# Design review: a nanobody against a candidate-phyla ferredoxin

The target is a ferredoxin from Bacteria candidate phyla, and the binder is a nanobody.

Target sequence: MDTEKIKIGKLMIDRNLCIGAASCIAVAPSTFELDPDNKAVLRRKAMPPTSDATARADLEDQGVDDEMLLLAAKSCPTQAIIVYDEEGKQIYP

Starting binder sequence: QVQLVESGGGLVQAGGSLRLSCAASGSTFSIHFMGWYRQAPGKERELVAAILIHLDEIYYADSVKGRFTISRDNAKNTVYLQMNSLKPEDTAVYYCAAFTLSPTQGYWGQGTQVTVSS

Structure prediction before any mutation:
Amino acid sequence: MDTEKIKIGKLMIDRNLCIGAASCIAVAPSTFELDPDNKAVLRRKAMPPTSDATARADLEDQGVDDEMLLLAAKSCPTQAIIVYDEEGKQIYP
Amino acid sequence: QVQLVESGGGLVQAGGSLRLSCAASGSTFSIHFMGWYRQAPGKERELVAAILIHLDEIYYADSVKGRFTISRDNAKNTVYLQMNSLKPEDTAVYYCAAFTLSPTQGYWGQGTQVTVSS
Repeated sequence: MDTEKIKIGKLMIDRNLCIGAASCIAVAPSTFELDPDNKAVLRRKAMPPTSDATARADLEDQGVDDEMLLLAAKSCPTQAIIVYDEEGKQIYP
Repeated sequence: QVQLVESGGGLVQAGGSLRLSCAASGSTFSIHFMGWYRQAPGKERELVAAILIHLDEIYYADSVKGRFTISRDNAKNTVYLQMNSLKPEDTAVYYCAAFTLSPTQGYWGQGTQVTVSS
């Protein structure tokens, strides 16, 4: 799907929506982990994990591309992972 | 509880085809994501193809696009991976994974070996 190359600017996790289904972690384990409350959080380079809006450049990705990060977000059954483009526009959900 | 059983692996020559099956049993009605992963010796496990059941969407890794097709038989709770134009680099243990709406870590099969000889 080379015609659907997206560019993610930032990610955020809505903790109120997250039920701990963990599919995002299976899709992108370098970037997502579960915190002690069984909520998905964003792993960051040299910083503690957070659910707060996090710039793409600050995410741990270990070679995971933006298509995979979008897949991780889409895998969440409650749409708790919010995806923004480089202009700050929400592109998922 | 969900159990996953993979089948269909084997030895095949480059350019050949195989079809993998993943049969899900147990409390399967809440499965929202099913996918195929693979792991070659000395490498990290990678996602190959997935069905996002709740969105009716399909994903393929770039390395398999145009060669592999994932499909699902809803009546049998079975997911298939049709693998065409196989290459030696497709050699790996292939695992089926399923995720439900409950706060579990997902379910995984025991894996099926695919070996592609040159």

Residue numbers run sequentially along each chain shown, not by an antibody scheme. The structures and the effects of mutations described here were all computed, the effects from modelled interfaces, and none was measured by experiment.

## 1. F99I + T100Q

The first step takes the starting design as the reference and changes two neighbors in CDR3. F99 packs on A22, S23 and A26 of the target, where a loop runs into a helix. T100 makes only slight contact with target A21.

After F99I + T100Q, the binder is predicted to bind far more loosely. The model no longer settles on a reliable placement, so the new contacts cannot be read. One plausible reason is that isoleucine lacks the aromatic ring that F99 packs against these small residues, though T100Q may share the blame.

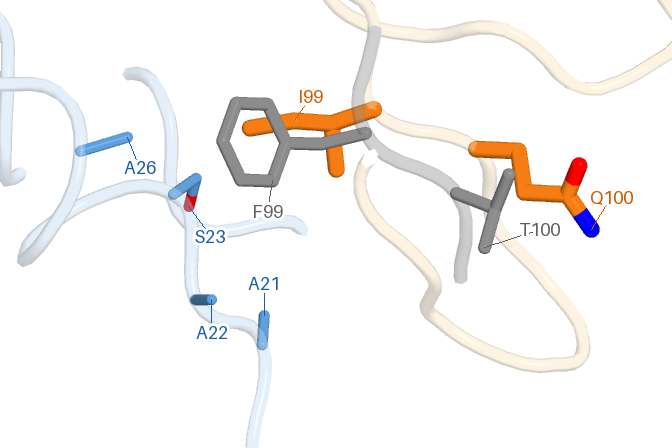
F99I + T100Q in close-up, with the old side chains gray, the new ones orange and target residues A21, A22, S23 and A26 blue. These views use one predicted model apiece and draw its polar contacts as dashes; the text counts only contacts that most of the models share.

## 2. L52Y + H54L

The reference is still the starting design, and this step moves to CDR2. L52 packs on target L71 and K74. H54 packs on target S75, and its side chain hydrogen-bonds to the backbone of K74.

Per the model, binding after L52Y + H54L, relative to the reference, moves sharply downward. The variant has no dependable modelled pose. Leucine at 54 cannot make the side-chain hydrogen bond that histidine made, which probably contributes; the larger, more polar tyrosine at 52 may also matter, and the pair cannot be separated.

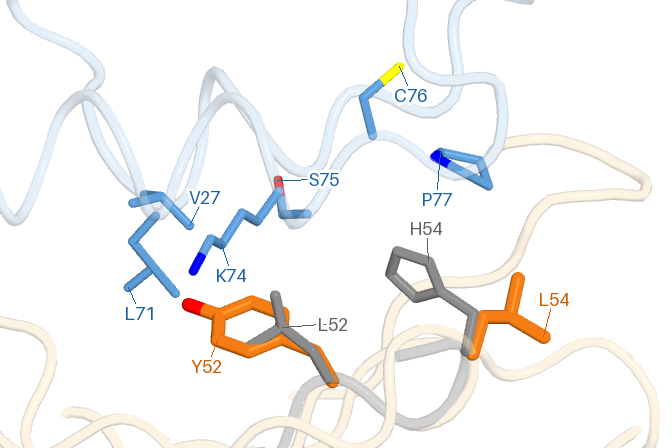
L52Y + H54L laid onto the earlier design's pose, near target residues V27, L71, K74, S75, C76 and P77.

## 3. F33D + L52I

Again the starting design is the reference. F33, in CDR1, packs on target V27 and S75, while L52 in CDR2 packs on L71 and K74.

Should the binder carry F33D + L52I, its affinity for the target is predicted to fall by a large margin. How the variant would sit on the target is left unresolved. The likelier culprit is F33D, which puts a negative charge where a ring had packed on the oily V27. L52I is a much milder change, but this step does not clear it.

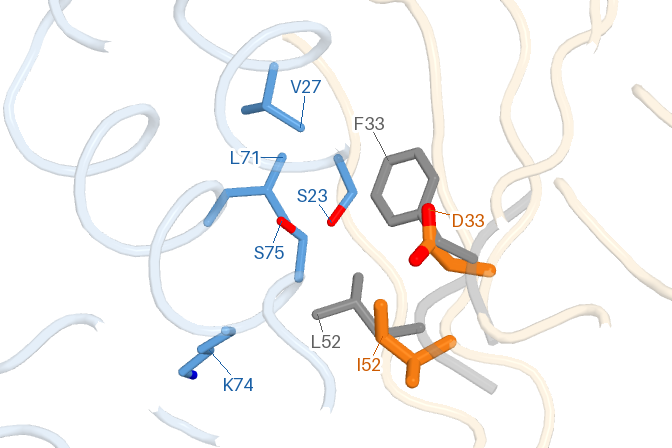
F33D + L52I laid onto the earlier design's pose, with target residues S23, V27, L71, K74 and S75.

## 4. F99Y + L101V

This step returns to CDR3 of the starting design. F99 has the contacts described in step 1, and L101 packs on target P77.

Looking at F99Y + L101V, the predicted binding verdict is neutral, and the reference does not change. Y99 keeps all three contacts, with A22, S23 and A26, and V101 still packs on P77. Elsewhere, H32 gains a hydrogen bond to target S23, and both H32 and F33 now pack on that residue, without a predicted net benefit. Tyrosine keeps the aromatic ring, which probably explains why it is tolerated at 99.

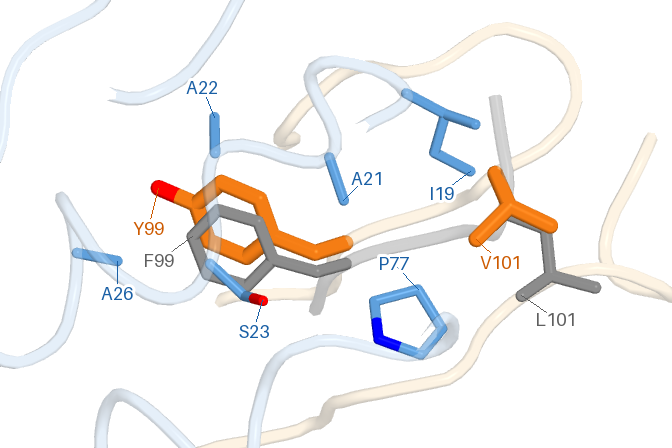
F99Y + L101V beside target residues I19, A21, A22, S23, A26 and P77.

## 5. E57Y + Y59L

Two more CDR2 residues of the starting design change here. E57 forms a salt bridge with target K74, and Y59 packs on E67, M68 and L71 along the same target helix.

Per the model, E57Y + Y59L probably impairs recognition of the target severely. No trustworthy arrangement of the new side chains emerges. E57Y removes the negative charge that pairs with K74, a likely part of the loss, while Y59L also gives up an aromatic ring. Their shares remain unknown.

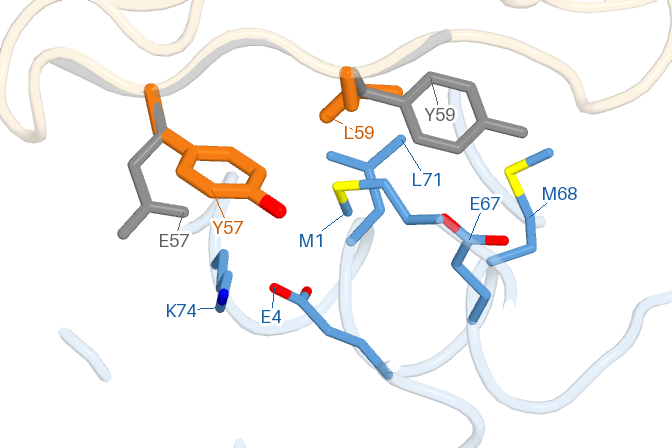
E57Y + Y59L laid onto the earlier design's pose, with target residues M1, E4, E67, M68, L71 and K74.

## 6. H54Q + E57Q

The starting design remains the reference. H54 hydrogen-bonds through its side chain to the backbone of target K74 and packs on S75; E57 holds the salt bridge with the side chain of K74.

After H54Q + E57Q, the binder is expected to bind much more loosely. The model gives no firm placement for either glutamine. Glutamine is close to glutamate in size but carries no charge, so losing the attraction to K74 is a reasonable suspect. H54Q could contribute as well.

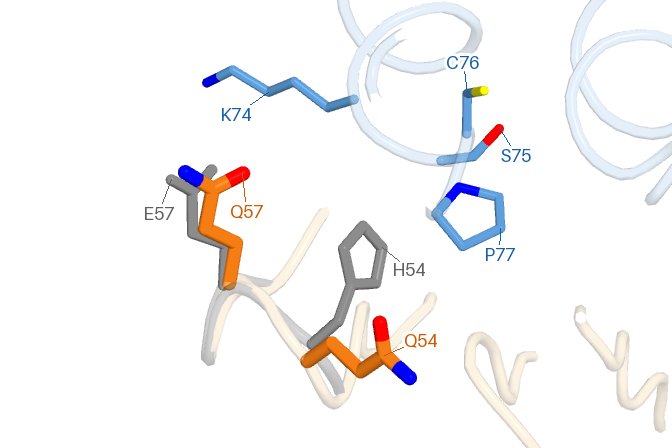
H54Q + E57Q laid onto the earlier design's pose, near target residues K74, S75, C76 and P77.

## 7. H32F + M34A

This step changes CDR1 of the starting design. The side chain of H32 hydrogen-bonds to the backbone of target S75, and the residue packs on P77. M34 has no steady contact with the target.

Per the model, binding after H32F + M34A, relative to the reference, moves upward. F32 gives up the hydrogen bond but packs on A21, S23 and P77, and T104 in CDR3 gains packing on A21. The broader contact of an apolar ring plausibly outweighs the lost bond. A34 still has no steady contact with the target, and its own effect is not isolated. Both mutations are carried forward in the new reference.

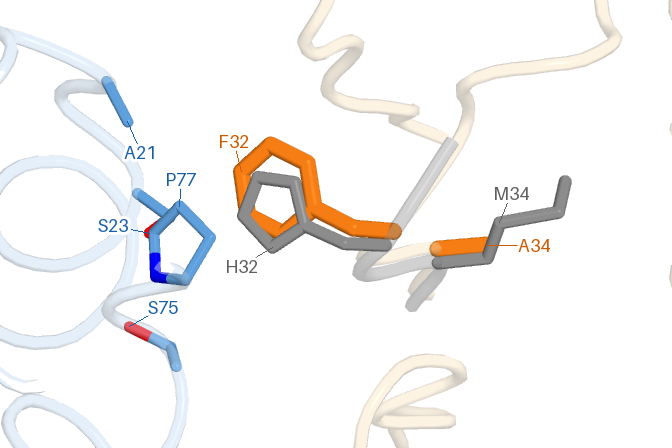
H32F + M34A with target residues A21, S23, S75 and P77.

## 8. L52S + Y59R

The reference now carries F32 and A34. In it, L52 packs on target L71, K74 and S75, and Y59 packs on E67, M68 and L71.

Should the binder carry L52S + Y59R, its affinity for the target is predicted to fall steeply. The variant's contacts cannot be assigned with confidence. Both mutations replace packing side chains with polar or charged ones beside the oily L71, which probably suits this surface poorly. Which one does more harm is not shown.

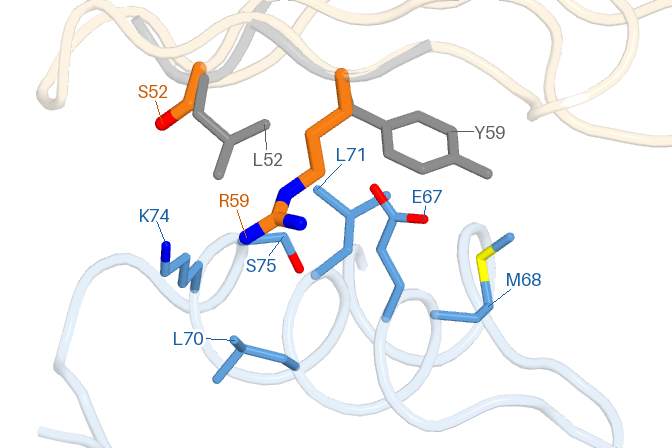
L52S + Y59R laid onto the earlier design's pose, with target residues E67, M68, L70, L71, K74 and S75.

## 9. F33Q + Y59R

The reference is unchanged from step 7. F33 packs on target V27 and S75, and Y59 on E67, M68 and L71.

Looking at F33Q + Y59R, the predicted binding verdict is strongly unfavorable. Once more the modelled pose is too uncertain to describe. Glutamine replaces an aromatic ring with a polar chain against V27, a probable handicap, but the simultaneous change at 59 prevents a clean reading.

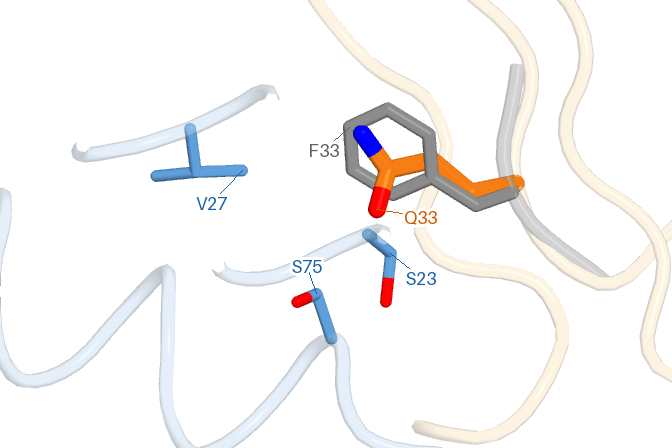
F33Q laid onto the earlier design's pose, near target residues S23, V27 and S75.

## 10. F33I + L52A

The same reference is used. F33 packs on target V27 and S75; L52 packs on L71, K74 and S75.

Per the model, F33I + L52A probably impairs recognition of the target to a large degree. The replacements have no reliably modelled contacts. Both are still apolar, so oiliness alone does not seem to be enough. Alanine is much smaller than leucine and isoleucine has no aromatic ring, so lost packing is the likely cause, without a way to divide it between the two.

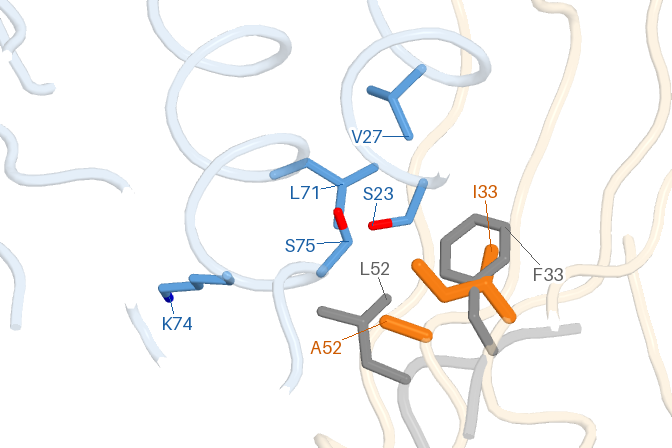
F33I + L52A with target residues S23, V27, L71, K74 and S75.

## 11. F99S + L101F

The step 7 design is still the reference. In its CDR3, F99 packs on target A22, S23 and A26, and L101 packs on P77.

After F99S + L101F, the binder is predicted to bind far more loosely. The modelled complex loses its definition. Serine is small and polar and cannot replace the packing of F99, which probably hurts. The bulkier ring at 101 may add to the problem, but its effect is not separated.

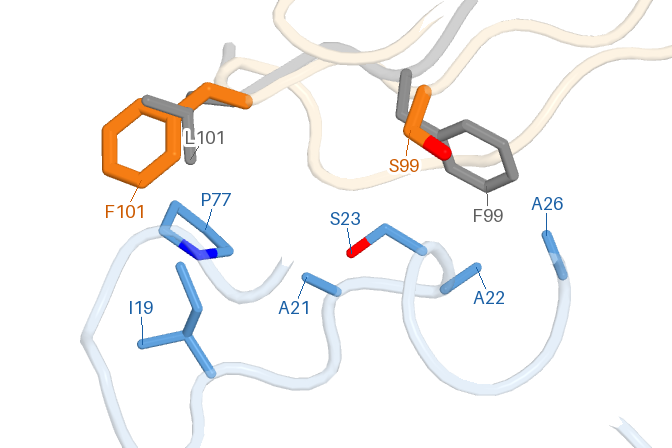
F99S + L101F beside target residues I19, A21, A22, S23, A26 and P77.

## 12. T104P

A single CDR3 mutation is made on the same reference. T104 packs on target A21.

Per the model, binding after T104P, relative to the reference, moves neither up nor down. P104 packs on I19 as well as A21, and framework residue L47 gains contact with target M68. These additions bring no predicted gain, and the contacts do not say why. The reference keeps T104.

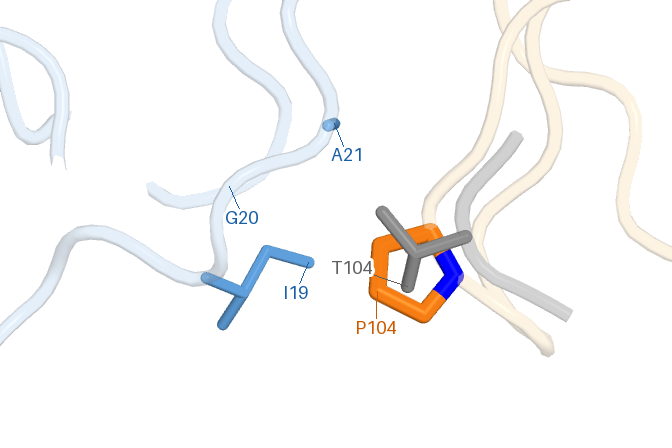
T104P near target residues I19, G20 and A21.

## 13. F32V + L55V

The reference still has F32, which packs on target A21, S23 and P77. L55, in CDR2, packs on K74.

Should the binder carry F32V + L55V, its affinity for the target is predicted to fall heavily. The model cannot place the altered binder with assurance. Valine at 32 is smaller and has no ring to cover the three target residues, a likely source of the loss. L55V also shortens a side chain, and its share is unknown.

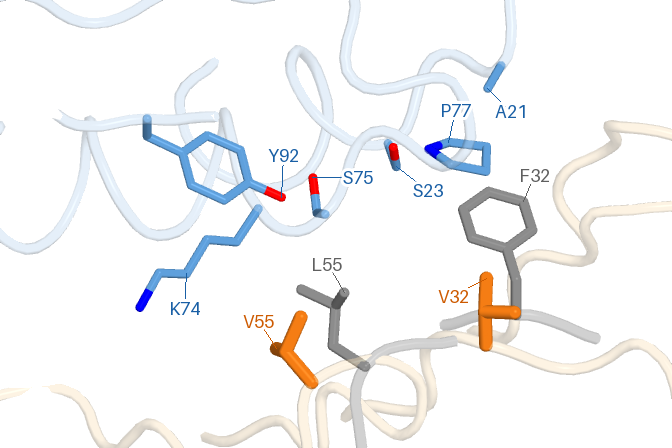
F32V + L55V with target residues A21, S23, K74, S75, P77 and Y92.

## 14. F32Y + F33Y

Two adjacent CDR1 residues of the step 7 design change together. F32 packs on target A21, S23 and P77, and F33 on V27 and S75.

Looking at F32Y + F33Y, the predicted binding verdict is favorable. Y32 packs on S23 and P77 and gains a hydrogen bond to S23, while Y33 keeps the contacts of F33. Tyrosine retains the ring and adds a polar group, which plausibly helps at 32; the separate effect of F33Y is not known. Both tyrosines enter the new reference.

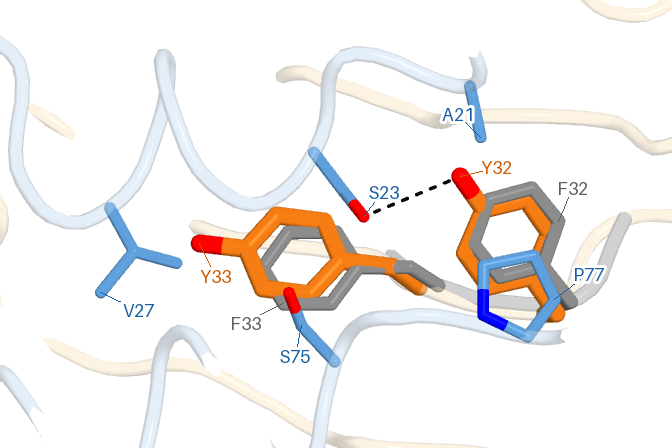
F32Y + F33Y with target residues A21, S23, V27, S75 and P77.

## 15. L55Q + T104P

The reference now carries Y32, Y33 and A34. L55 packs on target K74, and T104 packs on A21.

Per the model, L55Q + T104P probably impairs recognition of the target, by a plain rather than a drastic margin. The side chain of Q55 hydrogen-bonds to the backbone of K74, and P104 still packs on A21. However, H54 loses both its hydrogen bond to the K74 backbone and its packing on S75, and Y33 also leaves S75. Since T104P alone is predicted to be neutral in step 12, L55Q is the likelier cause, although the reference has changed since then.

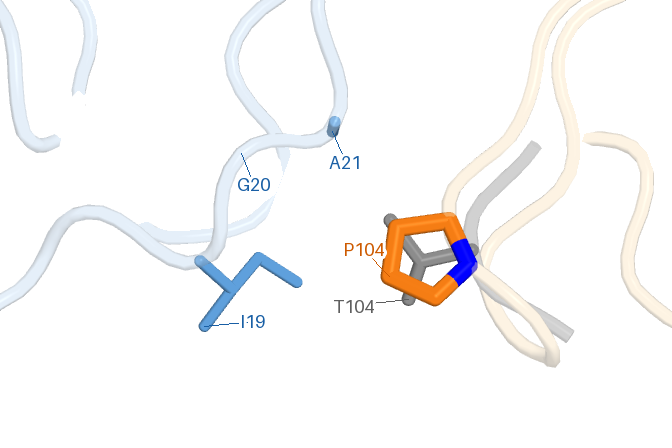
T104P near target residues I19, G20 and A21.

## 16. L55I

This step tests position 55 alone on the step 14 design. L55 packs on target K74.

After L55I, the binder is predicted to bind tighter. I55 packs on the same K74, so the listed contacts do not explain the improvement. The new reference carries I55 along with Y32, Y33 and A34.

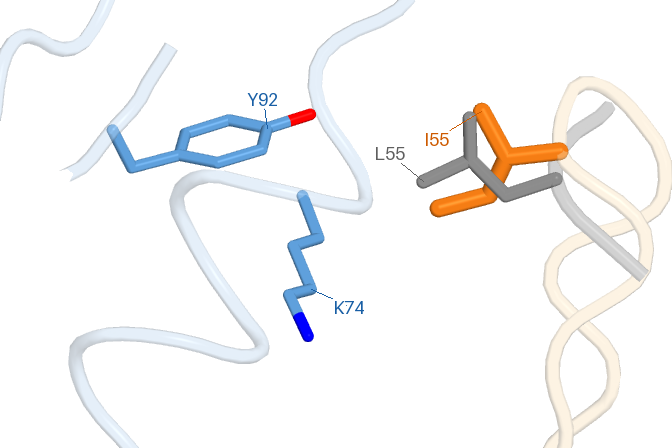
L55I near target residues K74 and Y92.

## 17. Y32W

One CDR1 residue changes in the step 16 design. Y32 packs on target A21, S23 and P77, and hydrogen-bonds to S23 and, through its side chain, to the backbone of A21.

Per the model, binding after Y32W, relative to the reference, moves sharply downward. W32 keeps only its packing on P77; both hydrogen bonds and the contacts with A21 and S23 disappear. Tryptophan is aromatic but larger, so its bulk is probably a poor match for this spot.

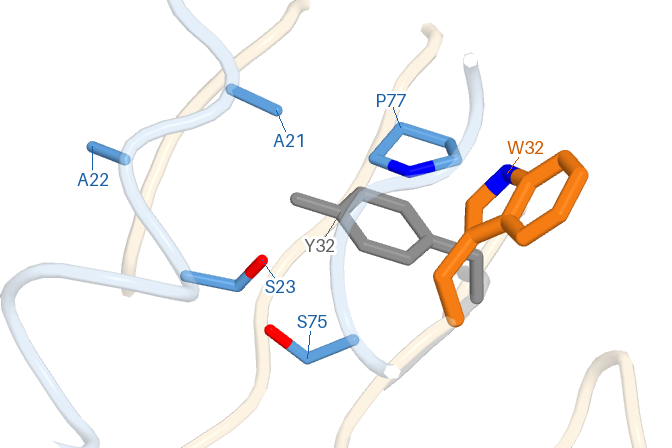
Y32W beside target residues A21, A22, S23, S75 and P77.

## 18. F99R

The step 16 design is again the reference, and F99 packs on target A22, S23 and A26.

Should the binder carry F99R, its affinity for the target is predicted to fall by a wide margin. R99 still packs on A22 and S23, and its side chain hydrogen-bonds to the backbone of A21, but contact with A26 is gone. Y33 also loses S75, and T104 loses A21. A charged, flexible chain is probably a poor substitute for an aromatic ring here, even with a new hydrogen bond.

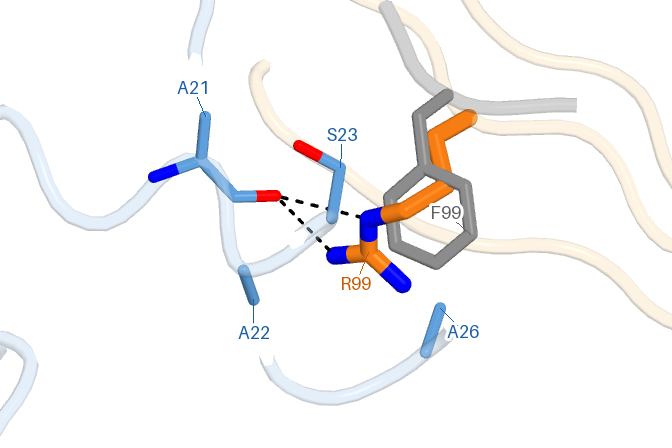
F99R with target residues A21, A22, S23 and A26.

## The best design

The best design overall is the one from step 16. It differs from the start by H32Y, F33Y, M34A and L55I, and its predicted gain over the start is large.

Final binder sequence: QVQLVESGGGLVQAGGSLRLSCAASGSTFSIYYAGWYRQAPGKERELVAAILIHIDEIYYADSVKGRFTISRDNAKNTVYLQMNSLKPEDTAVYYCAAFTLSPTQGYWGQGTQVTVSS

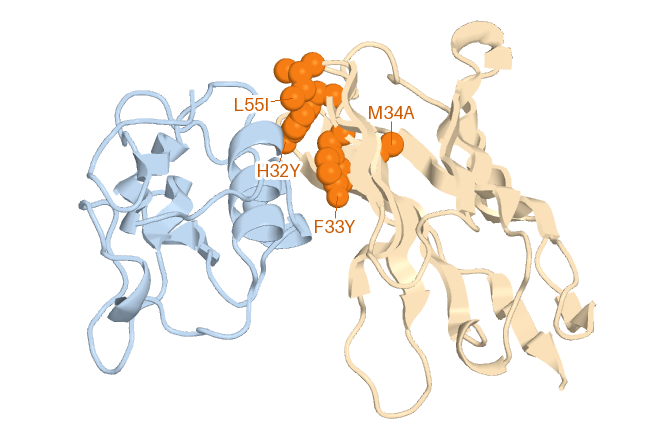
The whole final complex, with the target pale blue, the binder pale orange and the side chains that differ from the start shown as orange spheres.

## What this target wants from a binder

The predictions favor aromatic side chains facing the A21–V27 stretch of the target. At 99, phenylalanine or tyrosine is favored: F99R is predicted to do much worse alone, and isoleucine and serine do so in pairs. At 32, tyrosine is the best choice seen, since it combines a ring with hydrogen bonds to A21 and S23. Valine there accompanies a large predicted loss in a pair, and tryptophan brings one alone, so a ring seems to help only if it fits. At 33, phenylalanine and tyrosine both appear in favorable designs, while aspartate, glutamine and isoleucine appear only in poor ones, always with a second mutation.

Against the target helix from E67 to S75, the predictions favor keeping L52, H54, E57 and Y59. Every replacement tried at these positions accompanies a large predicted loss, but always in a pair, so the case for each residue is suggestive. The chemistry is consistent with an apolar side chain at 52 beside L71, a hydrogen-bonding one at 54 for the K74 backbone, a negative charge at 57 for the K74 side chain, and a ring at 59 over M68 and L71. At 55, isoleucine is favored over leucine by a prediction that isolates the change, while glutamine looks doubtful.

The edge of the site appears more forgiving. T104 can become proline with little predicted change, and valine is tolerated at 101 alongside F99Y. What the predictions favor avoiding is polar or charged replacement of the packing residues, loss of the negative charge facing K74, and the assumption that a new hydrogen bond repays lost packing: Q55 and R99 each gain one, and both designs are predicted to be worse.